Computed trials of a minibinder against RNA 2',3'-cyclic phosphodiesterase

The target is RNA 2',3'-cyclic phosphodiesterase from Gammaproteobacteria; the chain used here may be one domain of it.

Target sequence: MVVSGKHRLFFALVPDQAVRRQVHDVQQLLGIDGRAVGPANLHVTLAFLGMQDAAAIPRISAVASGLSFEPCRVVLDHLGVFGRGSVLWLGAGAIPAALQNFQQALVAALMAAGIGHDPKPWKLHLTLYRRLRNPPPRLGSVAIEWRLTGFDLIESVGAKNGVEYHSIGHWDAAG

Starting binder, a 64-residue minibinder: MSKAEEYIEDALAYAEDEKEYERLKALADEEIYEKAVEQFGDVEDDPEYLYFVLRRLVAEKLAQ

The predicted pose of the binder on its target:
């Protein structure tokens, strides 16, 4: 079904069930006064596309199809907060060169295709909690291994109890 | 605090540092917020998405 009108889109890395379970365990260990991000909404944004007409989706998908994703491994082992201290996220102390290069190639291809995107330098982060009222507790070592085999085009859709993220395209690494 | 101000503050929680927060807070007024809602409708419950929208609209306003 083709949905007319405008679509809120972004490219993302979406964790598999094993990674989601490990992230959930970290969220439970933290047990903090905030809004935990639900398992279906866990992601790492690669590129923010903003609002796009339905007519642009085939062109956006074609850009993604022209890219090659090299399989790689990232370890989520860094807890951080954004400047206000109310959004807690997992990051990686070491970002594989292949992943960094892929994200740069994605942005370059979007620019070459004239597709609008946010130009902010990419910061790998997976949000765990929002609306923290207090500094998060210290957590011991954390290490979640995530084998990356592809990426998704995600649509953000409003729902009764928040937001739903729907994959509308997925691209796997070739072998 | 107005509804608009509440949604803006939720979005600005995603500002990476205090410098970005202060810059966006100063520039993302109710006119900018109304433009964000007009373009996206009832998207206020996705604060990270709204953060990126506000970044774009502020940049566009400054370019005029």
């Amino acid at each position: 079904m083709v949905v007319s009108g405008k679509h809120r889109l972004f490219f993302a890395l979406v964790p598999d069930q094993a990674v989601r379970r490990q992230v959930h365990d970290v969220q439970q260990l933290l047990g903090i006064d905030g809004r935990a991000v639900g398992p279906a909404n866990l992601h790492v944004t690669l590129a923010f596309l903003g609002m796009q007409d339905a007519a642009a989706i085939p062109r956006i998908s074609a850009v993604a199809s022209g890219l090659s994703f090299e399989p790689c491994r990232v370890v989520l082992d860094h807890l951080g907060v954004f400047g206000r201290g109310s959004v807690l996220w997992l990051g990686a102390g070491a970002i594989p060169a292949a992943l960094q290069n892929f994200q740069q190639a994605l942005v370059a291809a979007l620019m070459a295709a004239g597709i609008g995107h946010d130009p902010k330098p990419w910061k790998l982060h997976l949000t765990l909690y929002r609306r923290l009222r207090n500094p998060p507790p210290r957590l011991g070592s954390v290490a979640i291994e995530w084998r990356l085999t592809g990426f998704d085009l995600i649509e953000s859709v409003g729902a009764k109890n928040g937001v739903e993220y729907h994959s509308i395209g997925h691209w796997d690494a070739a072998g | 605090m107005s509804k608009a101000e509440e949604y803006i503050e939720d979005a600005l929680a995603y500002a990476e540092d205090e410098k970005e927060y202060e810059r966006l807070k100063a520039l993302a007024d109710e006119e900018i917020y109304e433009k964000a809602v007009e373009q996206f409708g009832d998207v206020e419950d996705d604060p990270e998405y709204l953060y990126f929208v506000l970044r774009r609209l502020v940049a566009e306003k400054l370019a005029q």

Every structure and every binding effect described here is inferred by computation, and none has been observed in an experiment.

Trial 1 makes one substitution in the starting design, Y14F, on helix 1 of the binder. Here's my read on Y14F: probably a gain in affinity, by the prediction. Y14 rests against F82, V87 and R130 of the target, and F14 keeps all three contacts. The tyrosine hydroxyl makes no hydrogen bond to the target in the model, so my inference is that the site loses nothing when this greasy spot becomes fully nonpolar. Nearby, the binder's E16 loses its packing against K120. F14 is carried forward into the running best.

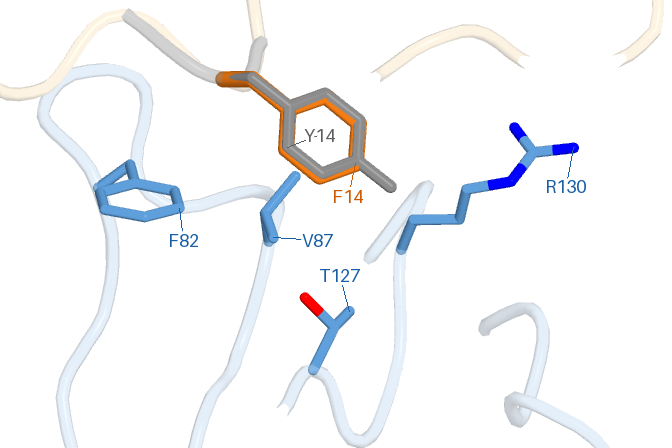
Close-up of Y14F with target residues F82, V87, T127 and R130; the old side chain is gray, the new one orange and the target blue. Dashes in these pictures mark polar contacts in a single prediction; the text counts only contacts that most of the models share.

Trial 2 combines three substitutions: D10R on helix 1, E16S in the loop after it, and F52H on helix 4. Regarding the target, the D10R, E16S, F52H variant is predicted to be a far worse binder than the running best. D10 forms a salt bridge with the target's R131, whereas R10 sets a second positive charge beside it. E16 has a salt bridge with K120 and lies along F82 and K123; S16 keeps only a hydrogen bond to K120. H52 still touches F48 and D118, with a hydrogen bond to D118, but leaves K120. Repulsion at R131 probably contributes, though the three changes can't be separated. The running best stays as it was.

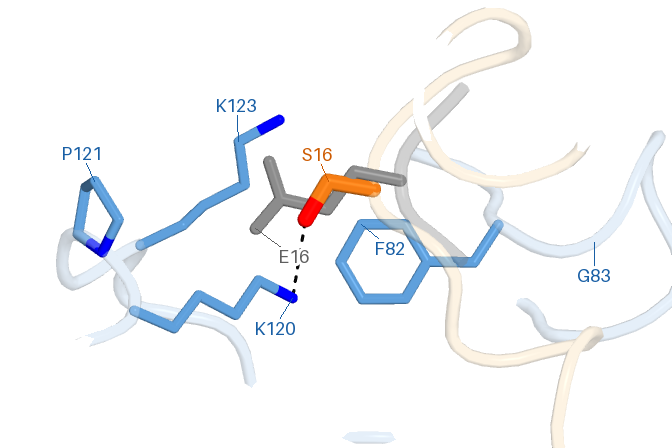
Close-up of E16S with target residues F82, G83, K120, P121 and K123.

Trial 3 also makes three substitutions: F40M on helix 3, V43A in the following loop, and Y51F on helix 4. Together, F40M, V43A and Y51F within the binding region of the binder are predicted to favor binding to the target. F40 sits against the target's M51; M40 shifts to R8, and its backbone hydrogen-bonds there too. Residue 43 makes only slight contact before and after. Y51 lies on K120, while F51 has no lasting contact. Around them, the binder's E20 gains a salt bridge with K120, and D45 trades R8 for R35. These contacts don't show which change matters most. All three are carried forward.

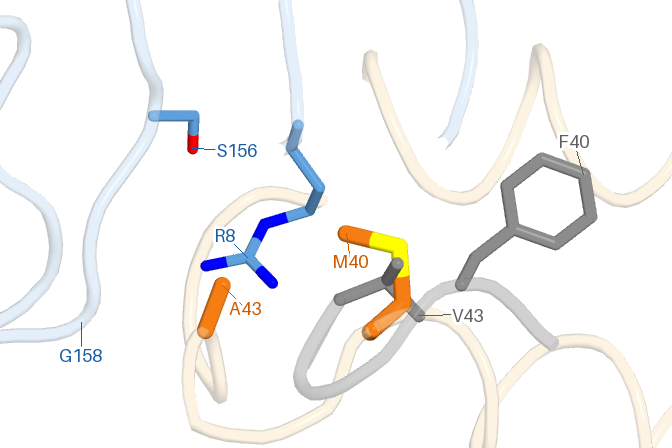
Close-up of F40M and V43A, with the old binder laid onto the new pose, and target residues R8, S156 and G158.

Trial 4 makes a single substitution on helix 4, Y49W. The thing to know about Y49W is that it is predicted to weaken the interaction with the target, and by a lot. Y49 lies across the target's R8, L9, F10, F48 and G50, and its side chain hydrogen-bonds to the backbone of L9 and G50. W49 still covers R8, F48 and G50 and reaches M51, but it loses L9, F10 and both hydrogen bonds. Tryptophan is larger and lacks the tyrosine hydroxyl, which probably explains the poor fit. Y49 stays in the running best.

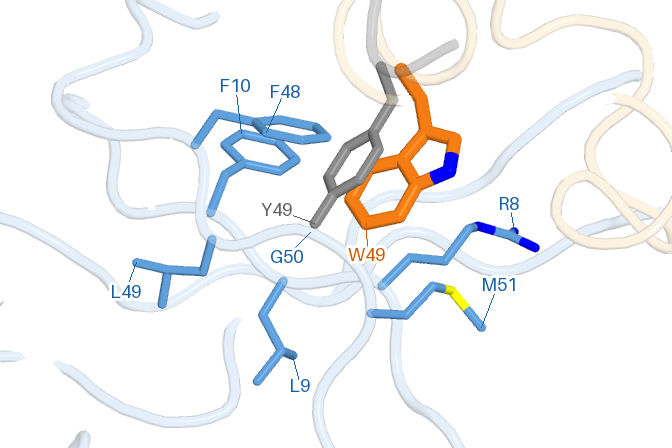
Close-up of Y49W with target residues R8, L9, F10, F48, L49, G50 and M51.

Trial 5 tests E16W, Y21Q and Y49L together. Here's my read on E16W, Y21Q and Y49L: probably a large loss in affinity, by the prediction. W16 keeps contact with the target's F82, K120 and K123 and adds P121, but gives up the salt bridge with K120. Q21, on helix 2, has only a glancing contact with G83 and R84, where Y21 rests on R84. L49 keeps R8 and F48 but loses the rest of the tyrosine's contacts, including its hydrogen bonds. Leucine has neither ring nor hydroxyl, a likely part of the loss, but the trial doesn't isolate it. Nothing is carried forward.

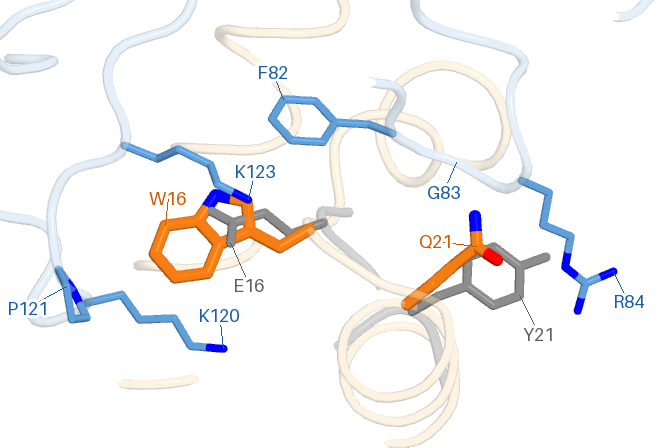
Close-up of E16W and Y21Q with target residues F82, G83, R84, K120, P121 and K123.

Trial 6 combines D45E, in the loop before helix 4, with E48R and Y49F on that helix. Regarding the target, the D45E, E48R, Y49F variant is predicted to be a far worse binder than the running best. E45 keeps the salt bridge with the target's R35 but loses the one with R130 and the contact with G162. R48 gives up a hydrogen bond to H125 for a salt bridge with D118. F49 keeps every packing contact of Y49 and adds S156, yet loses the hydrogen bonds to the backbone of L9 and G50. I infer that the missing hydroxyl hurts, with its share unknown. The running best is unchanged.

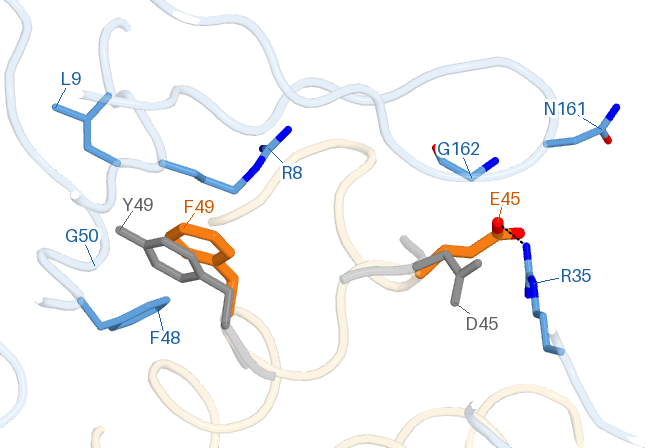
Close-up of Y49F and D45E with target residues R8, L9, R35, F48, G50, N161 and G162.

Trial 7 makes one substitution on helix 4, R55E. R55E within the binding region of the binder is predicted to disfavor binding to the target strongly. R55 forms a salt bridge with D118 and lies along K120. E55 gains a salt bridge with K120 but now brings a negative charge close to D118. The likely reason is that exchange of attraction for repulsion at D118, which the new bond to K120 doesn't appear to repay. R55 stays.

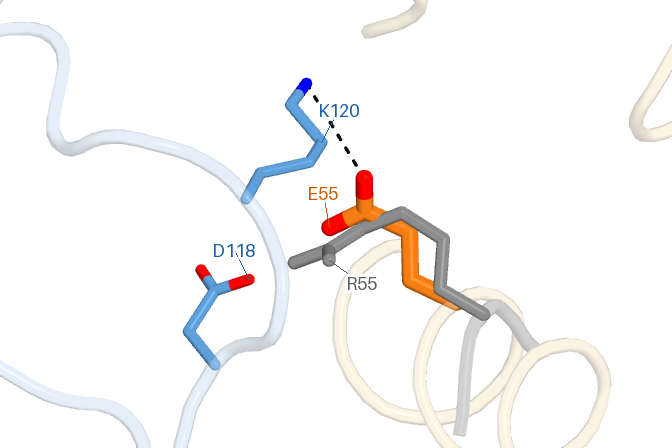
Close-up of R55E with target residues D118 and K120.

Trial 8 tests E6K and F14Y on helix 1 with A43P in the loop after helix 3. The thing to know about E6K, F14Y and A43P is that together they are predicted to weaken the interaction with the target. Residue 6 has no lasting contact either way. Y14, the starting residue, touches the target's F82 as well as V87 and R130. P43 loses the slight contacts A43 has with R8, S156 and G158, and the neighboring D45 swaps its salt bridges with R35 and R130 for one with R8. Proline's rigidity may disturb this loop, but the contacts don't settle the cause. The running best keeps E6, F14 and A43.

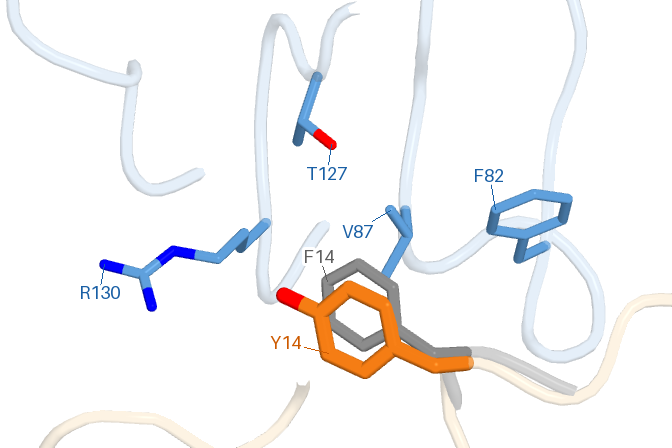
Close-up of F14Y with target residues F82, V87, T127 and R130.

Trial 9 combines Q39K on helix 3 with E48D and Y49L on helix 4. Here's my read on Q39K, E48D and Y49L: probably a large loss in affinity, by the prediction. K39 touches only the target's M51, and lightly, where Q39 also grazes R8. D48 stays against F48 but loses the hydrogen bond to H125, perhaps because aspartate is shorter. L49 is left with R8 alone, losing both its other packing and its hydrogen bonds. The blame can't be divided among the three, and none is kept.

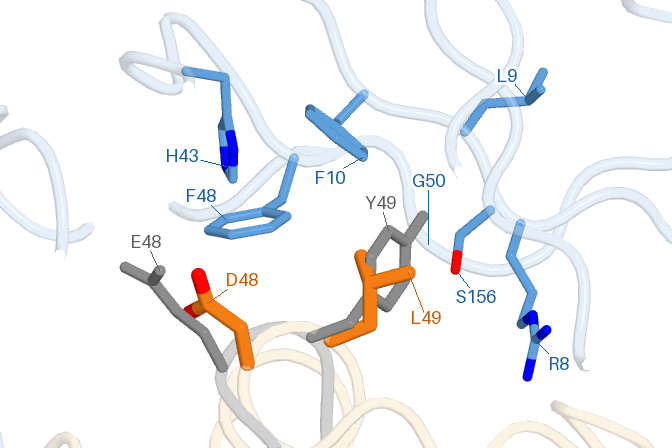
Close-up of Y49L and E48D with target residues R8, L9, F10, H43, F48, G50 and S156.

Trial 10 tests A15L and E16D in the loop after helix 1, with E48R on helix 4. Regarding the target, the A15L, E16D, E48R variant is predicted to be a far worse binder than the running best. The model gives no placement of this variant that can be trusted, so its new contacts can't be read. What is at stake is clear: A15 shares a backbone hydrogen bond with the target's G83, E16 pairs with K120, and E48 bonds to H125. Nothing here says which change does the damage. The running best stands.

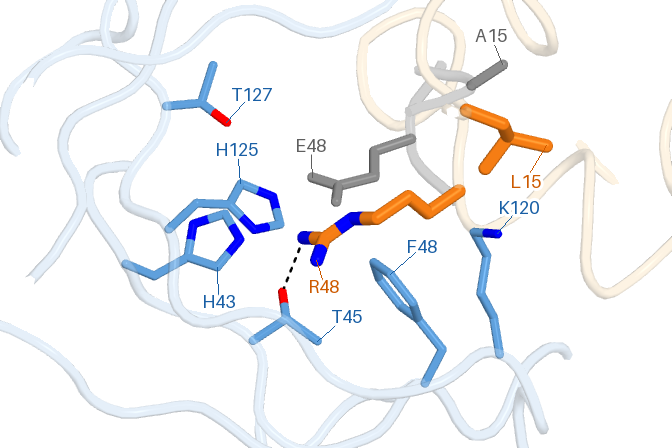
Close-up of E48R and A15L with target residues H43, T45, F48, K120, H125 and T127.

Trial 11 combines F14E on helix 1 with E48G and R56L on helix 4. Together, F14E, E48G and R56L within the binding region of the binder are predicted to disfavor binding to the target strongly. E14 forms a salt bridge with the target's R130 but loses the packing against V87. G48, with no side chain to offer, only grazes F48 and R130 and can't replace the hydrogen bond to H125. L56 drops slight contacts with L49, G50 and G116. Losing nonpolar contact at 14 and the acid at 48 probably both matter, though neither is tested alone. All three are dropped.

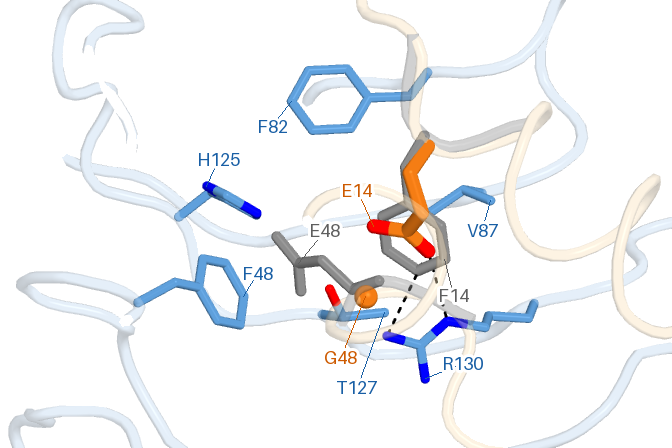
Close-up of F14E and E48G with target residues F48, F82, V87, H125, T127 and R130.

Trial 12 makes one substitution in the loop after helix 1, A15E. The thing to know about A15E is that it is predicted to weaken the interaction with the target, and by a lot. The backbone of A15 hydrogen-bonds to the backbone of G83. E15 loses that bond and has only light contact with G83 and K120. The binder's E16 moves its salt bridge from K120 to K123, and E20 loses its own with K120. Glutamate's extra size probably disturbs a tight spot, since added negative charge alone should suit these lysines. A15 stays.

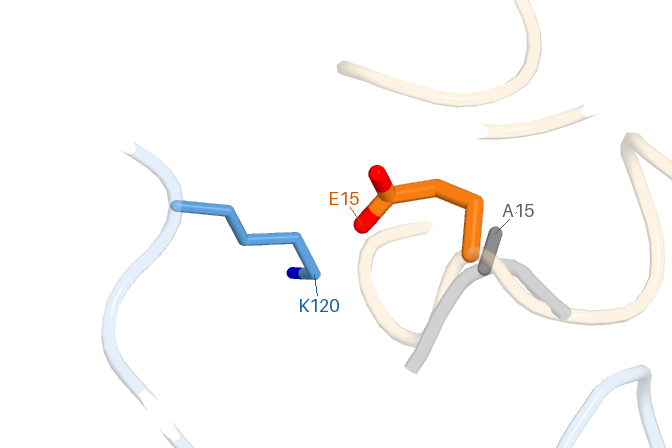
Close-up of A15E with target residue K120.

Trial 13 makes one substitution just before helix 4, D46S. Here's my read on D46S: probably a large loss in affinity, by the prediction. D46 hydrogen-bonds to the target's S156 and Y165 and rests against V163 and Y165. S46 keeps only the bond to S156. Serine is smaller and uncharged, which probably leaves it unable to do all of aspartate's work. The running best keeps D46.

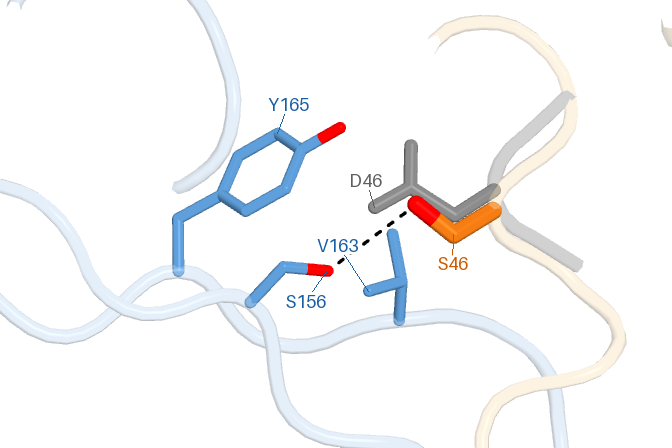
Close-up of D46S with target residues S156, V163 and Y165.

Trial 14 makes one substitution in the loop after helix 3, D42T. Regarding the target, the D42T variant is predicted to be a worse binder than the running best. D42 has a salt bridge with R8 and a hydrogen bond to the backbone of G158; T42 has no lasting contact with the target. The binder's D45 also loses its salt bridge with R130. Threonine carries no charge to pair with R8, the likely reason for the loss. D42 stays.

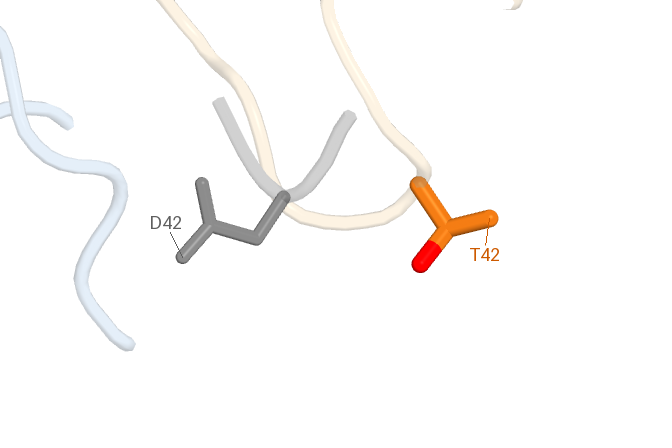
Close-up of D42T, with the old binder laid onto the new pose; no target residue is close enough to be drawn.

Trial 15 combines F14W and E16F near the end of helix 1 with D45K in the loop before helix 4. Together, F14W, E16F and D45K within the binding region of the binder are predicted to disfavor binding to the target strongly. W14 keeps V87 and R130 and adds F82. F16 still covers F82, K120 and K123 but has no charge to pair with K120. K45 loses the salt bridges with R35 and R130, though it hydrogen-bonds to the backbone of A159 and K160. Putting a positive charge where two arginines had an acid is a likely contributor, not a proven one. The running best is unchanged.

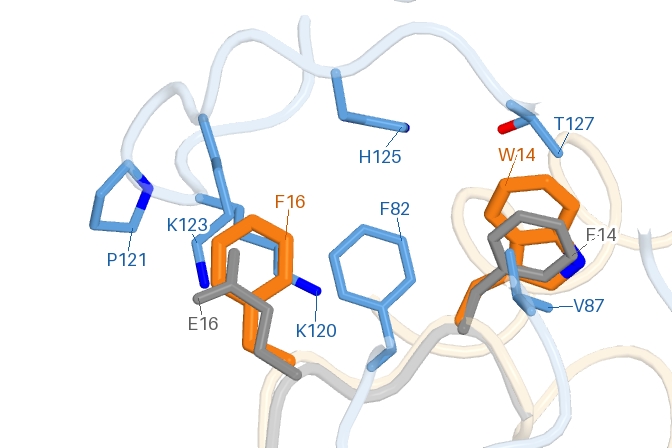
Close-up of E16F and F14W with target residues F82, V87, K120, P121, K123, H125 and T127.

Trial 16 tests Q39E on helix 3, E44P in the next loop and P47A at the start of helix 4. The thing to know about Q39E, E44P and P47A is that together they are predicted to strengthen the interaction with the target. Direct contacts change little: E39 grazes R8 and M51 just as Q39 does, residue 44 touches nothing lasting, and A47 has a lighter hold on R130 than P47. Elsewhere, D10 adds a salt bridge with R130 and D42 settles against G158. An acid near R8 may help, but the contacts don't really explain the gain. All three join the running best.

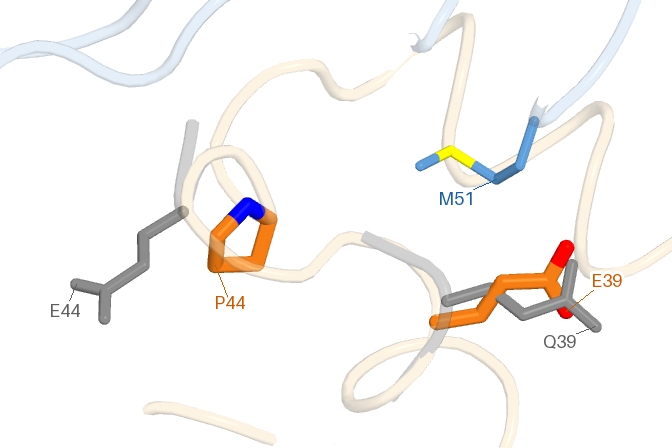
Close-up of Q39E and E44P with target residue M51.

Trial 17 combines D10T on helix 1, D46E before helix 4 and E48K on it. Here's my read on D10T, D46E and E48K: probably a large loss in affinity, by the prediction. T10 gives up salt bridges with R130 and R131 for a faint touch on R131. E46 keeps its hydrogen bonds to S156 and Y165 and gains a salt bridge with R8, but loses the packing on Y165. K48 still bonds to H125 and adds T45. The loss of charge pairing at position 10 is a plausible cause, unproven in this company. None is carried forward.

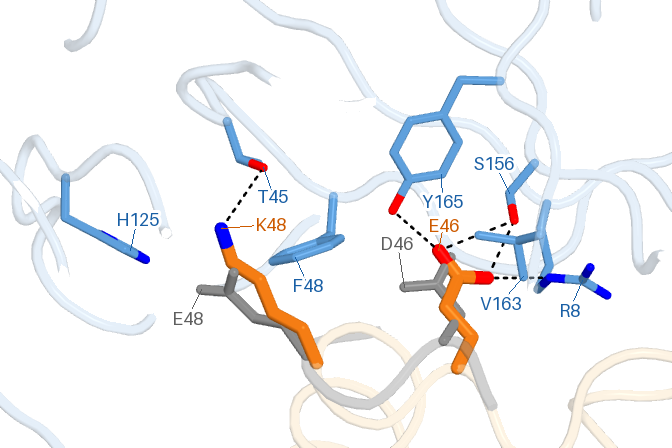
Close-up of D46E and E48K with target residues R8, T45, F48, H125, S156, V163 and Y165.

The overall best is therefore the design from trial 16, with Y14F, Q39E, F40M, V43A, E44P, P47A and Y51F. It is predicted to bind far better than the starting design.

Final binder: MSKAEEYIEDALAFAEDEKEYERLKALADEEIYEKAVEEMGDAPDDAEYLFFVLRRLVAEKLAQ

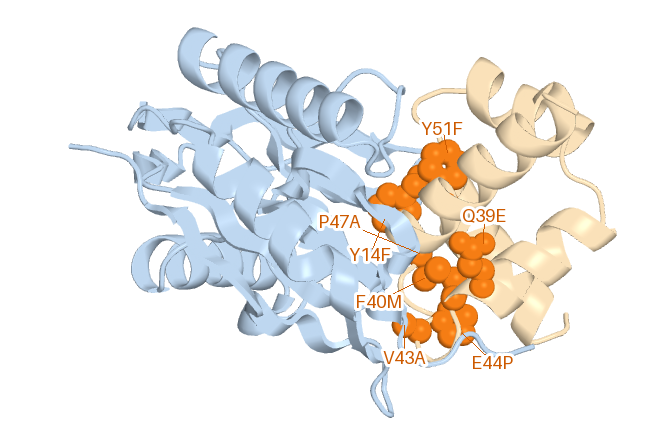
The whole final complex, with the target pale blue, the binder pale orange and the side chains that differ from the start shown as orange spheres.

What does this target want from a binder? The predictions favor a tyrosine at 49, whose ring covers R8, L9, F10, F48 and G50 while its hydroxyl reaches backbone. Tryptophan fails there alone, and leucine and phenylalanine fail in company. They favor phenylalanine at 14, against F82, V87 and R130: it beats tyrosine in a direct test, while tryptophan and glutamate appear only in losing combinations.

Much of the rest is charge. The target offers R8, R35, K120, K123, R130 and R131, and the binder meets them with acids. D42 and D46 are each supported by a single substitution, D46 mainly through its contacts with S156, V163 and Y165. D10, E16 and D45 are supported only by mixed trials, as is E48, which serves H125 and F48. The exception is D118, which wants the positive R55; an acid there is predicted to be costly. Position 15 should stay small, as alanine, so that the backbone can meet G83.

The predictions advise against positive charge facing the arginines, acids facing D118, bulk at 15, and trading Y49 for any other residue tried. The changes at 39, 40, 43, 44, 47 and 51 arrive in two favorable groups, so their separate worth remains open.